Predicted effects of successive side-chain replacements in a minibinder against the FMN-binding protein MioC

Target, the FMN-binding protein MioC from Paraglaciecola sp.: MAKFEIVVGSVLGATEYVADAVQEVLTENQHTSTIHLTPKLSELDENATWIICSSTHGAGDLPENIEPFSKELLAKQFLNTNFIVIGLGDSSYDTFCYGANKLEMLMTNTGAKQLIPAMHIDVLNHPVPENIAVEYLETYLKNSNLG
Starting binder, a minibinder of 77 residues: SEERRRANRLSSAQRERLEYVRRKAREAGGEVGEEILSLPNTPRSAYAILRLAYLAGILSREEYRSFIAALWREYAQ

This is the structural model for those sequences.
């Protein structure tokens, strides 16, 4: 009975697999959601829960498709917005999940409420990263009485 | 960017790794083998190919980790 906005930062498509699986879990639990592959703040419902899914590009940068969204978040207030962060990366790098961490910081700076600690998924150790994201989300839904 | 889109082709090292995977997919056959063989030589399809090959048992875990690490390093992080 809740509304979700799924915001995707992706380079190779791994994060899109995660977003699709996240949406499926939400639908199975009687929630609605929209996946944003070219996210724009004007298209997101600020009273919804935002699920930010992003990989990291280069040496700790955001994927190109989500970089404009990150710039829109600067100097904004979203006091009624709740959010969750799911990051994908390669844990052998010092910049593991820096893209997701940057989005987490930007969202926190808007005054939005982070509902649970961010999930960081290591693609080397998890060939099906969406299964990790599903378990994480299902646990949240159960504990929050939304599951 | 435009340069990235125009150069959105796999490096020769990545193409060699995918050729190895495609040879193994031909030997294995079946629906997953056919799916792997149908995908183009692009970085996004390379990720899909490696993932399918691992899940189908065509690649070992060690081969998967090595190939994914090389792909991720070159095209994602």
């Amino acid at each position: 009975m809740a509304k979700f906005e799924i915001v995707v930062g992706s380079v190779l498509g791994a994060t899109e697999y995660v977003a699709d699986a996240v949406q499926e879990v939400l639908t199975e639990n009687q929630h609605t959601s929209t996946i944003h592959l070219t996210p724009k703040l004007s298209e997101l419902d600020e009273n919804a829960t935002w699920i930010i899914c992003s990989s990291t590009h280069g040496a700790g940068d955001l994927p190109e498709n989500i970089e404009p969204f990150s710039k829109e978040l600067l100097a904004k207030q979203f006091l009624n917005t709740n959010f969750i962060v799911i990051g994908l990366g390669d844990s052998s790098y010092d910049t593991f999940c820096y893209g997701a961490n940057k989005l987490e910081m930007l969202m926190t700076n808007t005054g939005a409420k982070q509902l649970i600690p961010a999930m960081h998924i290591d693609v080397l150790n998890h060939p099906v990263p969406e299964n990790i994201a599903v378990e994480y989300l299902e646990t949240y839904l159960k504990n929050s009485n939304l599951g | 960017s435009e340069e990235r889109r125009r150069a959105n082709r796999l490096s020769s090292a990545q193409r060699e790794r995918l050729e190895y995977v495609r040879r193994k997919a031909r030997e294995a056959g079946g629906e997953v083998g056919e799916e792997i063989l149908s995908l183009p030589n692009t970085p996004r399809s390379a990720y899909a190919i490696l993932r399918l090959a691992y899940l189908a048992g065509i690649l070992s875990r060690e081969e998967y980790r090595s190939f994914i690490a090389a792909l991720w390093r070159e095209y994602a992080q």

MioC is a small flavodoxin-like protein that binds flavin mononucleotide. The site considered here combined a nonpolar patch on the target (V11, L12 and A14, with Y17 beside it), three acidic residues (E16, E64 and E130), a loop running from V123 to V128, and a second loop region around T56, G58 and Y93. The starting binder was modelled against it mainly through helices 4 and 5. All structures and binding effects described here were computed, not measured. In each round, one or more replacements were made in the running best, and the result was compared with it.

Against the running best, here the starting binder, R to H at position 65 together with A to I at position 76 likely lost on binding. Both residues lie on helix 5. R65 had hydrogen-bonded through its side chain to the target's N125 and to the backbone of L124; H65 kept only the L124 bond and packed on that residue. A76 had packed on L12 and paired backbone to backbone with G58. I76 covered both V11 and L12, but the pairing was gone. The lost polar contacts may have outweighed the added nonpolar surface, though the two changes cannot be separated. The starting binder was retained.

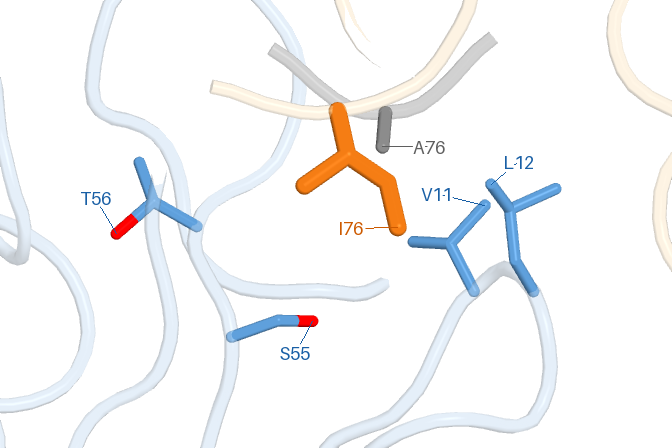
Close-up of A to I at position 76, with the old side chain in gray, the new one in orange and the target's V11, L12, S55 and T56 in blue. Each close-up shows one of several predicted models, with close polar atoms joined by dashes; only those that persist from model to model count as bonds in the text.

The effect on target engagement of Y to R at position 64 with R to K at position 73, both on helix 5, was predicted to be strongly reduced relative to the running best. Y64 had packed on the target's P127, and R73 had hydrogen-bonded to Y93. The model gave no trustworthy placement for the altered binder, so its new contacts cannot be read. Why the pair fared so badly is therefore open, and neither replacement can be singled out. Neither was kept.

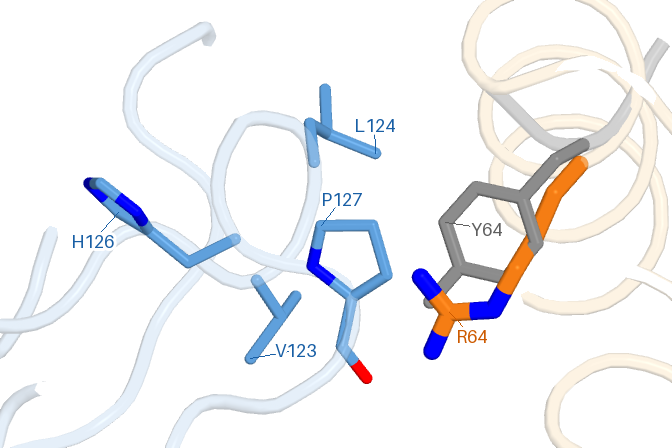
Close-up of Y to R at position 64, the variant laid onto the earlier design's pose, with the target's V123, L124, H126 and P127.

Within the binder, R to N at position 4 on helix 1 and L to W at position 71 on helix 5 were together predicted to decrease its affinity for the target. R4 had formed a salt bridge with the target's E64, whereas N4, uncharged and shorter, made no steady contact. W71 kept L71's packing on L12 and extended it to A14, while the neighboring W72 lost its own contact with L12. The larger ring may simply have displaced one contact with another. The running best was unchanged.

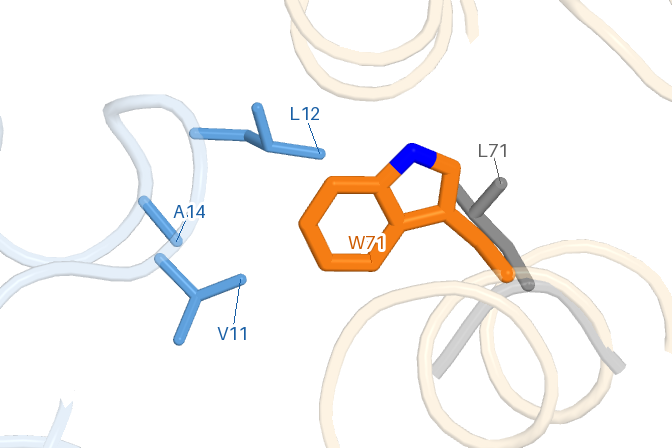
Close-up of L to W at position 71, with the target's V11, L12 and A14.

Against the running best, Y to E at position 47 likely lost heavily on binding. This was a lone replacement, so the predicted loss belongs to it. On helix 4, Y47 had packed on the target's A14 and Y17. No dependable pose was obtained with E47. A negatively charged side chain is a poor substitute for an aromatic ring against a nonpolar and aromatic surface, which probably accounts for the result. Y47 stayed.

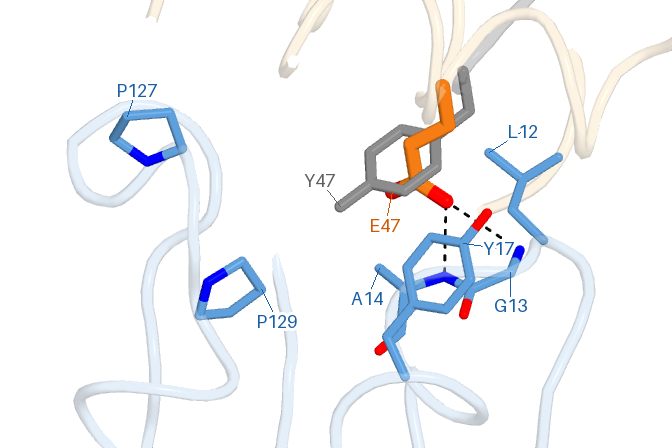
Close-up of Y to E at position 47, with the target's L12, G13, A14, Y17, P127 and P129.

The effect on target engagement of S to A at position 45 with Q to R at position 77 was predicted to be improved relative to the running best. S45, on helix 4, had no steady target contact, and A45 had none either. At the C-terminal end, Q77 had packed on the target's T56 and Y93 and hydrogen-bonded to T95; R77 packed on G58 and Y93 instead. These contacts do not explain the gain, and the two replacements were not tested apart. Both were carried forward.

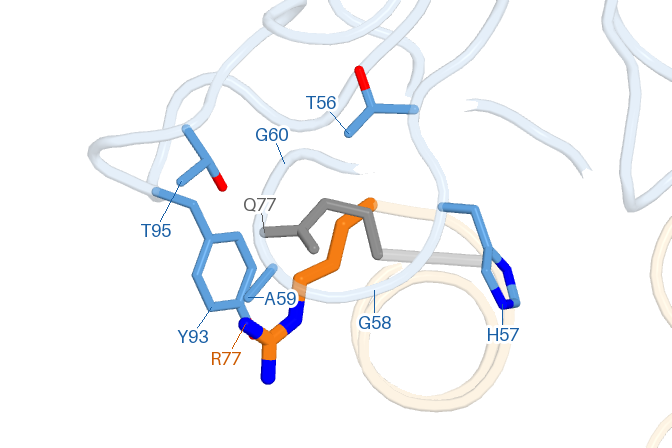
Close-up of Q to R at position 77, with the target's T56, H57, G58, A59, G60, Y93 and T95.

Within the binder, R to Y at position 51, L to E at position 55 and A to Y at position 76 were together predicted to decrease its affinity for the target by a wide margin. R51 had packed on Y17 and formed a salt bridge with E130, L55 had packed on V128, and A76 had packed on L12 while pairing through its backbone with H57 and G58. The altered complex could not be placed reliably. Removing a positive charge facing E130 and putting a negative one against V128 both look unfavorable, but the blame cannot be divided. All three were dropped.

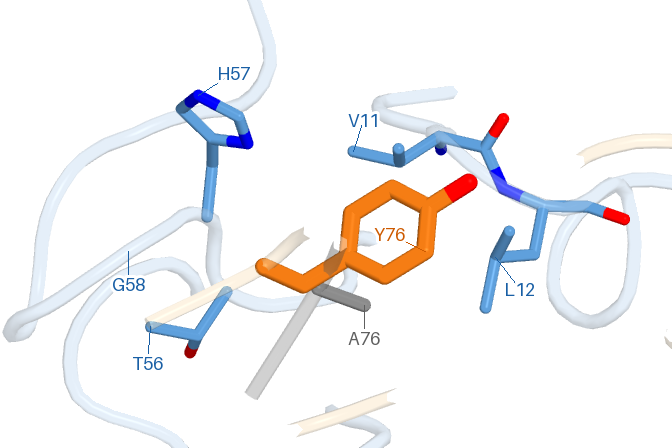
Close-up of A to Y at position 76, the variant laid onto the earlier design's pose, with the target's V11, L12, T56, H57 and G58.

Against the running best, L to M at position 55, Y to R at position 75 and A to L at position 76 likely lost on binding. M55 still packed on the target's V128, and R75 still packed on L12, as Y75 had. The clearer change was at position 76, where L76 only grazed T56, H57, G58 and Y93, without A76's backbone pairing or its packing on L12. The bulkier side chain may have fitted poorly there, although the other two replacements could also have contributed. None was kept.

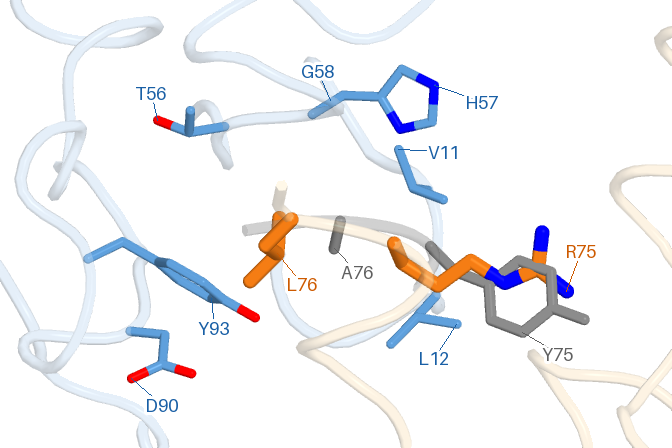
Close-up of A to L at position 76 and Y to R at position 75, with the target's V11, L12, T56, H57, G58, D90 and Y93.

The effect on target engagement of L to I at position 71 with R to M at position 73 was predicted to be reduced relative to the running best. I71 made only slight contact with the target's L12, on which L71 had packed. M73 continued to pack on Y93, as R73 had, and added a hydrogen bond to it from its own backbone, but R77 lost its packing on Y93. The weaker hold on L12 is one possible reason for the decline. The running best stood.

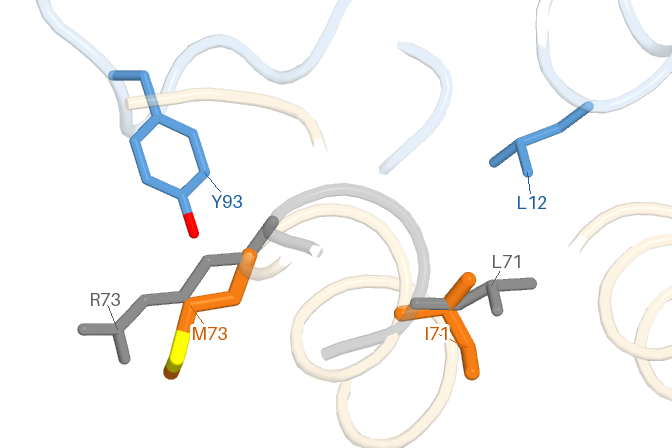
Close-up of R to M at position 73 and L to I at position 71, with the target's L12 and Y93.

Within the binder, the R to F change at position 4 was predicted to leave its affinity for the target about the same. In the running best of this round, R4 made only marginal contact with the target's E64, no longer the salt bridge seen in the starting binder. F4 made no steady contact at all. With so little interaction to lose, a near tie is unsurprising. R4 was retained.

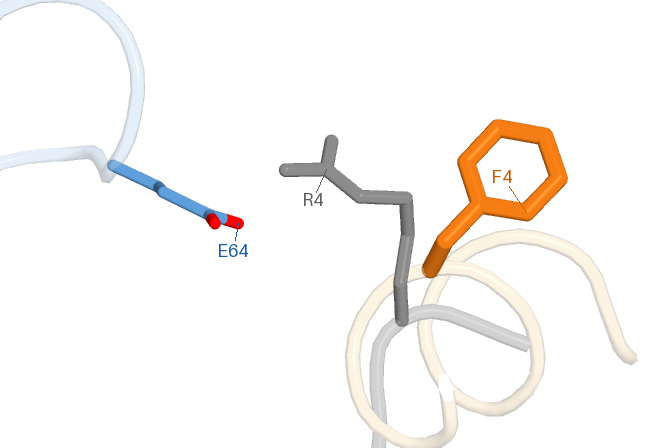
Close-up of R to F at position 4, with the target's E64.

Against the running best, R to H at position 65 with A to V at position 76 likely lost on binding. H65 made only light contact with the target's L124, where R65 had packed. V76 packed on V11 as well as L12, but its backbone paired with G58 alone, not with both H57 and G58 as A76 had done. Extra nonpolar contact again came with weaker backbone pairing, a plausible but unproven cause. Both replacements were discarded.

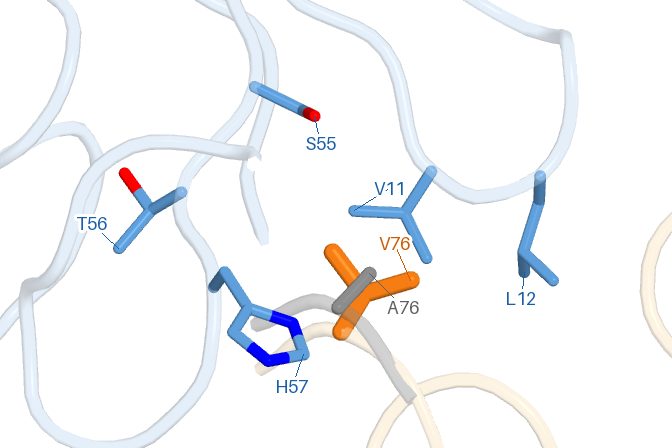
Close-up of A to V at position 76, with the target's V11, L12, S55, T56 and H57.

The effect on target engagement of L to I at position 18, A to R at position 48 and R to E at position 61 was predicted to be improved relative to the running best. Residue 18, on helix 2, had no steady target contact before or after. On helix 4, A48 had only grazed Y17, whereas R48 hydrogen-bonded to it. R61, on helix 5, had lightly touched L124, N125 and P127; E61 touched only P127. The new bond to Y17 may have helped, but no single replacement can claim the gain. All three were carried forward.

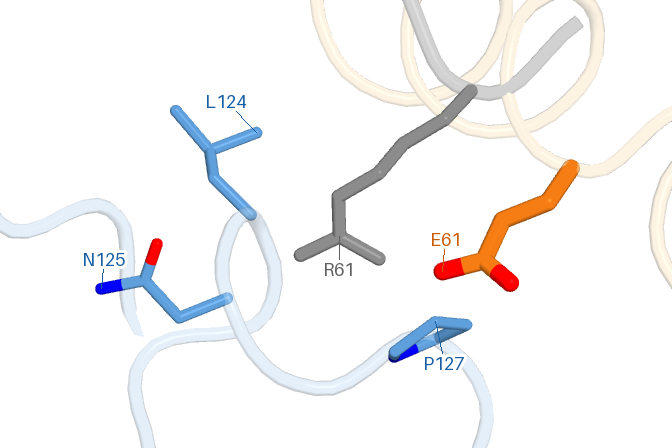
Close-up of R to E at position 61, with the target's L124, N125 and P127.

Within the binder, L to I at position 71 and R to V at position 77 were together predicted to decrease its affinity for the target. I71 packed on L12, just as L71 had. R77 had packed on G58 and Y93 and paired backbone to backbone with D90; V77 packed on D90 and Y93 without that pairing. W72 also lost its packing on L88 and G89. The shorter, uncharged V77 may have been the weaker choice, but the pair was not separated. Neither was kept.

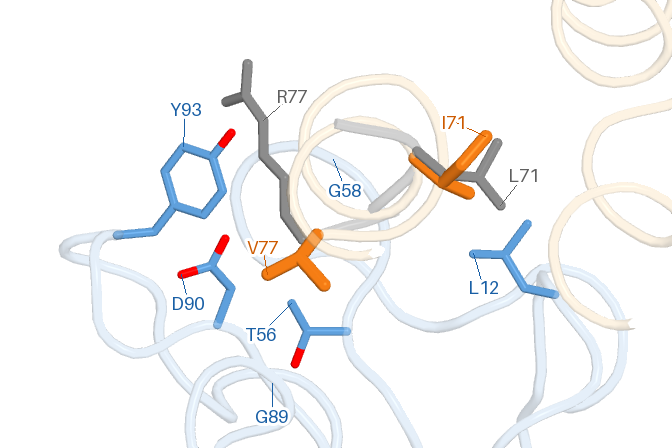
Close-up of R to V at position 77 and L to I at position 71, with the target's L12, T56, G58, G89, D90 and Y93.

Against the running best, Y to V at position 47, R to M at position 51 and A to I at position 76 likely lost heavily on binding. Y47 had packed on the target's L12, A14 and Y17, R51 had joined packing on Y17 to a salt bridge with E130, and A76 had packed on L12 and paired with the backbone of G58. The model was too uncertain to show what replaced these contacts. V47 lacks an aromatic ring and M51 lacks a charge, either of which could have mattered. The running best was kept.

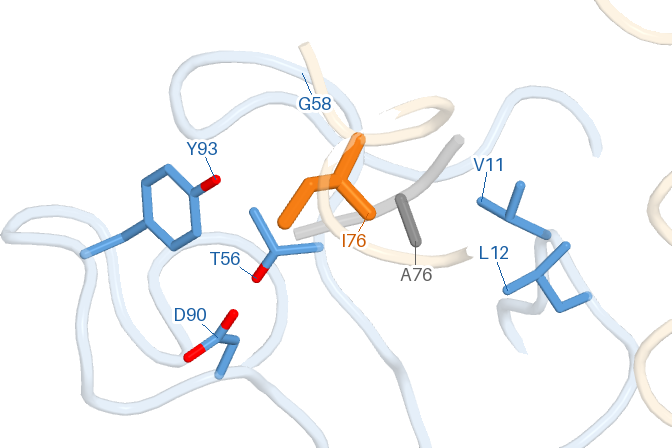
Close-up of A to I at position 76, the variant laid onto the earlier design's pose, with the target's V11, L12, T56, G58, D90 and Y93.

The effect on target engagement of R to L at position 51 with E to Y at position 61 was predicted to be strongly reduced relative to the running best. E61 had made only slight contact with the target's P127, while R51 had packed on Y17 and bridged to E130. No pose could be trusted for the variant. Because leucine carries no charge, it could not have replaced the salt bridge, a likely but not isolated source of the loss. Both were rejected.

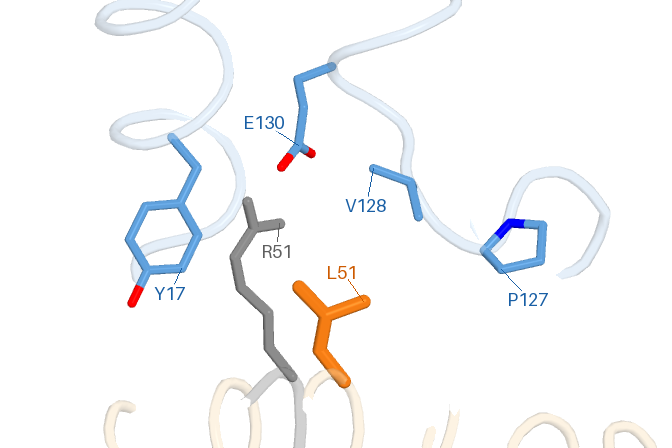
Close-up of R to L at position 51, with the target's Y17, P127, V128 and E130.

Within the binder, the Y to R change at position 64, made alone, was predicted to increase its affinity for the target. Y64 had packed on P127 and hydrogen-bonded to its backbone. R64 still packed on P127, and its side chain now reached the backbone of V123 and L124. R65 and I68 also gained contacts with L124, while W72 lost those with L88 and G89. The same replacement had appeared earlier in a far weaker pairing with R73K, but there position 61 held R, not E. Less crowding of positive charge may have helped here, though R73K could equally explain the difference. R64 was carried forward.

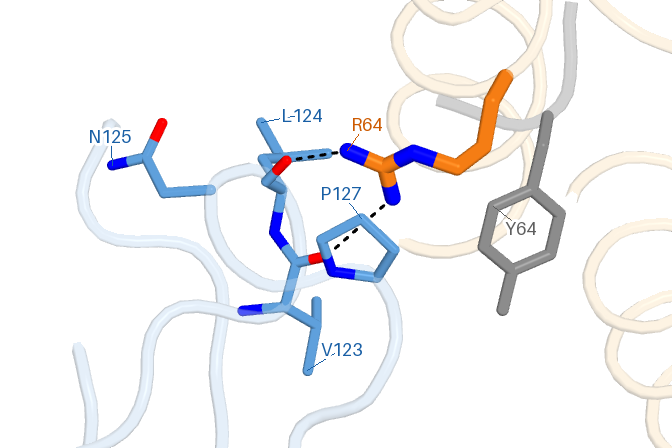
Close-up of Y to R at position 64, with the target's V123, L124, N125 and P127.

Against the running best, W to Y at position 72 likely tied on binding. W72 had packed on the target's L12, A14 and V123; Y72 kept L12 and V123 but gave up A14. Tyrosine is smaller yet still aromatic, which may be why so little changed. W72 was retained.

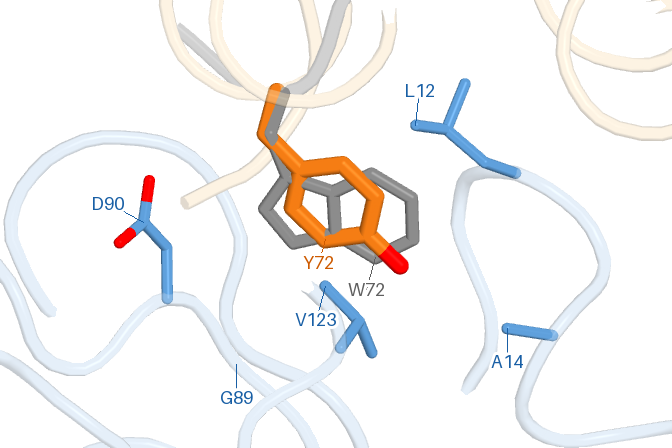
Close-up of W to Y at position 72, with the target's L12, A14, G89, D90 and V123.

The effect on target engagement of Y to K at position 47, R to D at position 65 and R to Y at position 77 was predicted to be strongly reduced relative to the running best. Y47 had packed on L12, A14 and Y17, R65 had bonded to N125 and the backbone of L124, and R77 had packed on G58 and Y93. No reliable new contacts could be assigned. Placing a charge at position 47, against a largely nonpolar surface, is one probable fault among three untested ones. None was adopted.

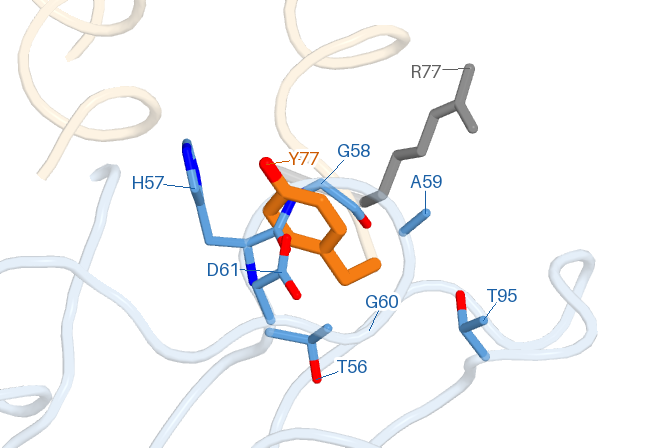
Close-up of R to Y at position 77, the variant laid onto the earlier design's pose, with the target's T56, H57, G58, A59, G60, D61 and T95.

Within the binder, R to Q at position 44 and R to E at position 51, both on helix 4, were together predicted to decrease its affinity for the target by a wide margin. Q44 still packed on L12 and hydrogen-bonded to the backbone of V11, but R44's salt bridge with E16 was gone. E51 replaced a salt bridge with E130 by two like charges close together. That repulsion, added to the loss of two salt bridges, is the likely reason, although the shares are unknown. Both arginines stayed.

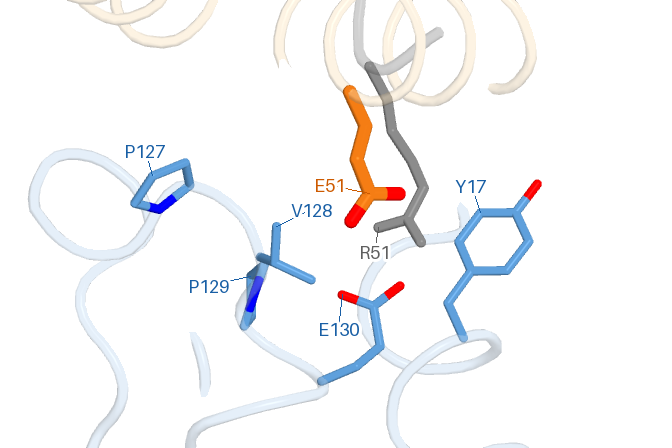
Close-up of R to E at position 51, with the target's Y17, P127, V128, P129 and E130.

Against the running best, P to Q at position 43 with A to K at position 76 likely lost on binding. Residue 43 made only slight contact with the target's L12 in either form. A76 had packed on V11 and paired through its backbone with G58; K76 merely brushed G58 and A59. I68 and A69 also lost their packing on L124. The missing backbone pairing may have contributed, but the replacements were not separated. Neither was kept.

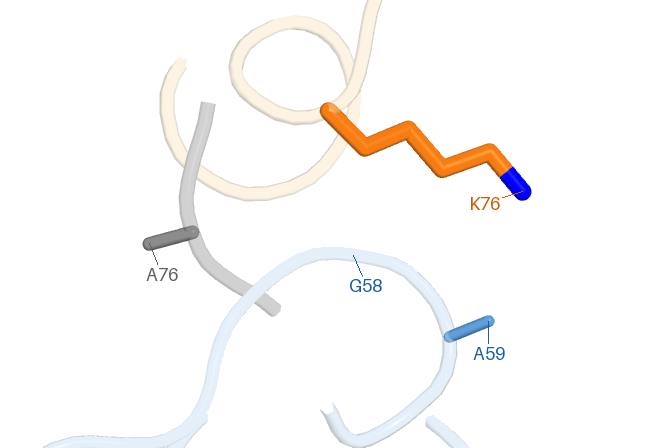
Close-up of A to K at position 76, the old binder laid onto the new pose, with the target's G58 and A59.

The overall best was therefore the binder that had gained R64, which also carried I18, A45, R48, E61 and R77. It was predicted to bind far better than the starting binder. Its sequence was: SEERRRANRLSSAQRERIEYVRRKAREAGGEVGEEILSLPNTPRAAYRILRLAYLAGILSEEERRSFIAALWREYAR

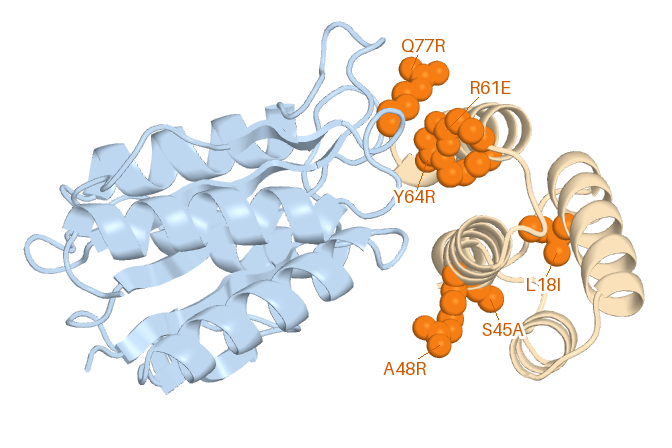
The whole final complex, with the target in pale blue, the binder in pale orange and the side chains that differ from the start as orange spheres.

Taken together, the predictions favor a binder that sets an aromatic ring against the target's L12, A14 and Y17 and positive charges opposite its acids. Y47 has the firmest support: E47 alone was predicted to be much worse, and V47 and K47 appeared only in groups that also fared far worse. At position 51, arginine is favored for its salt bridge with E130. Y, L, M and E all fell in strongly weakened combinations, but none was tested alone. R44, facing E16, rests on a single combined round.

Along the loop from V123 to P127, the predictions favor long side chains that can hydrogen-bond to the target's backbone. R64 was favored by itself once E61 was present, and R65 was never bettered by H or D, though both were tried only in company. At position 76, a small alanine that lets the backbone pair with G58 is favored; I, V, L, Y and K all accompanied losses, never alone. L71 likewise outlasted W and I in mixed rounds. R77 is favored over Q, V and Y with similar doubt, and R48 offers a plausible bond to Y17.

Other places look more tolerant: Y72 roughly matched W72, and F4 roughly matched R4. What the predictions advise against is a charged residue at position 47, a negative charge near E130, and extra bulk at position 76 bought at the cost of backbone pairing.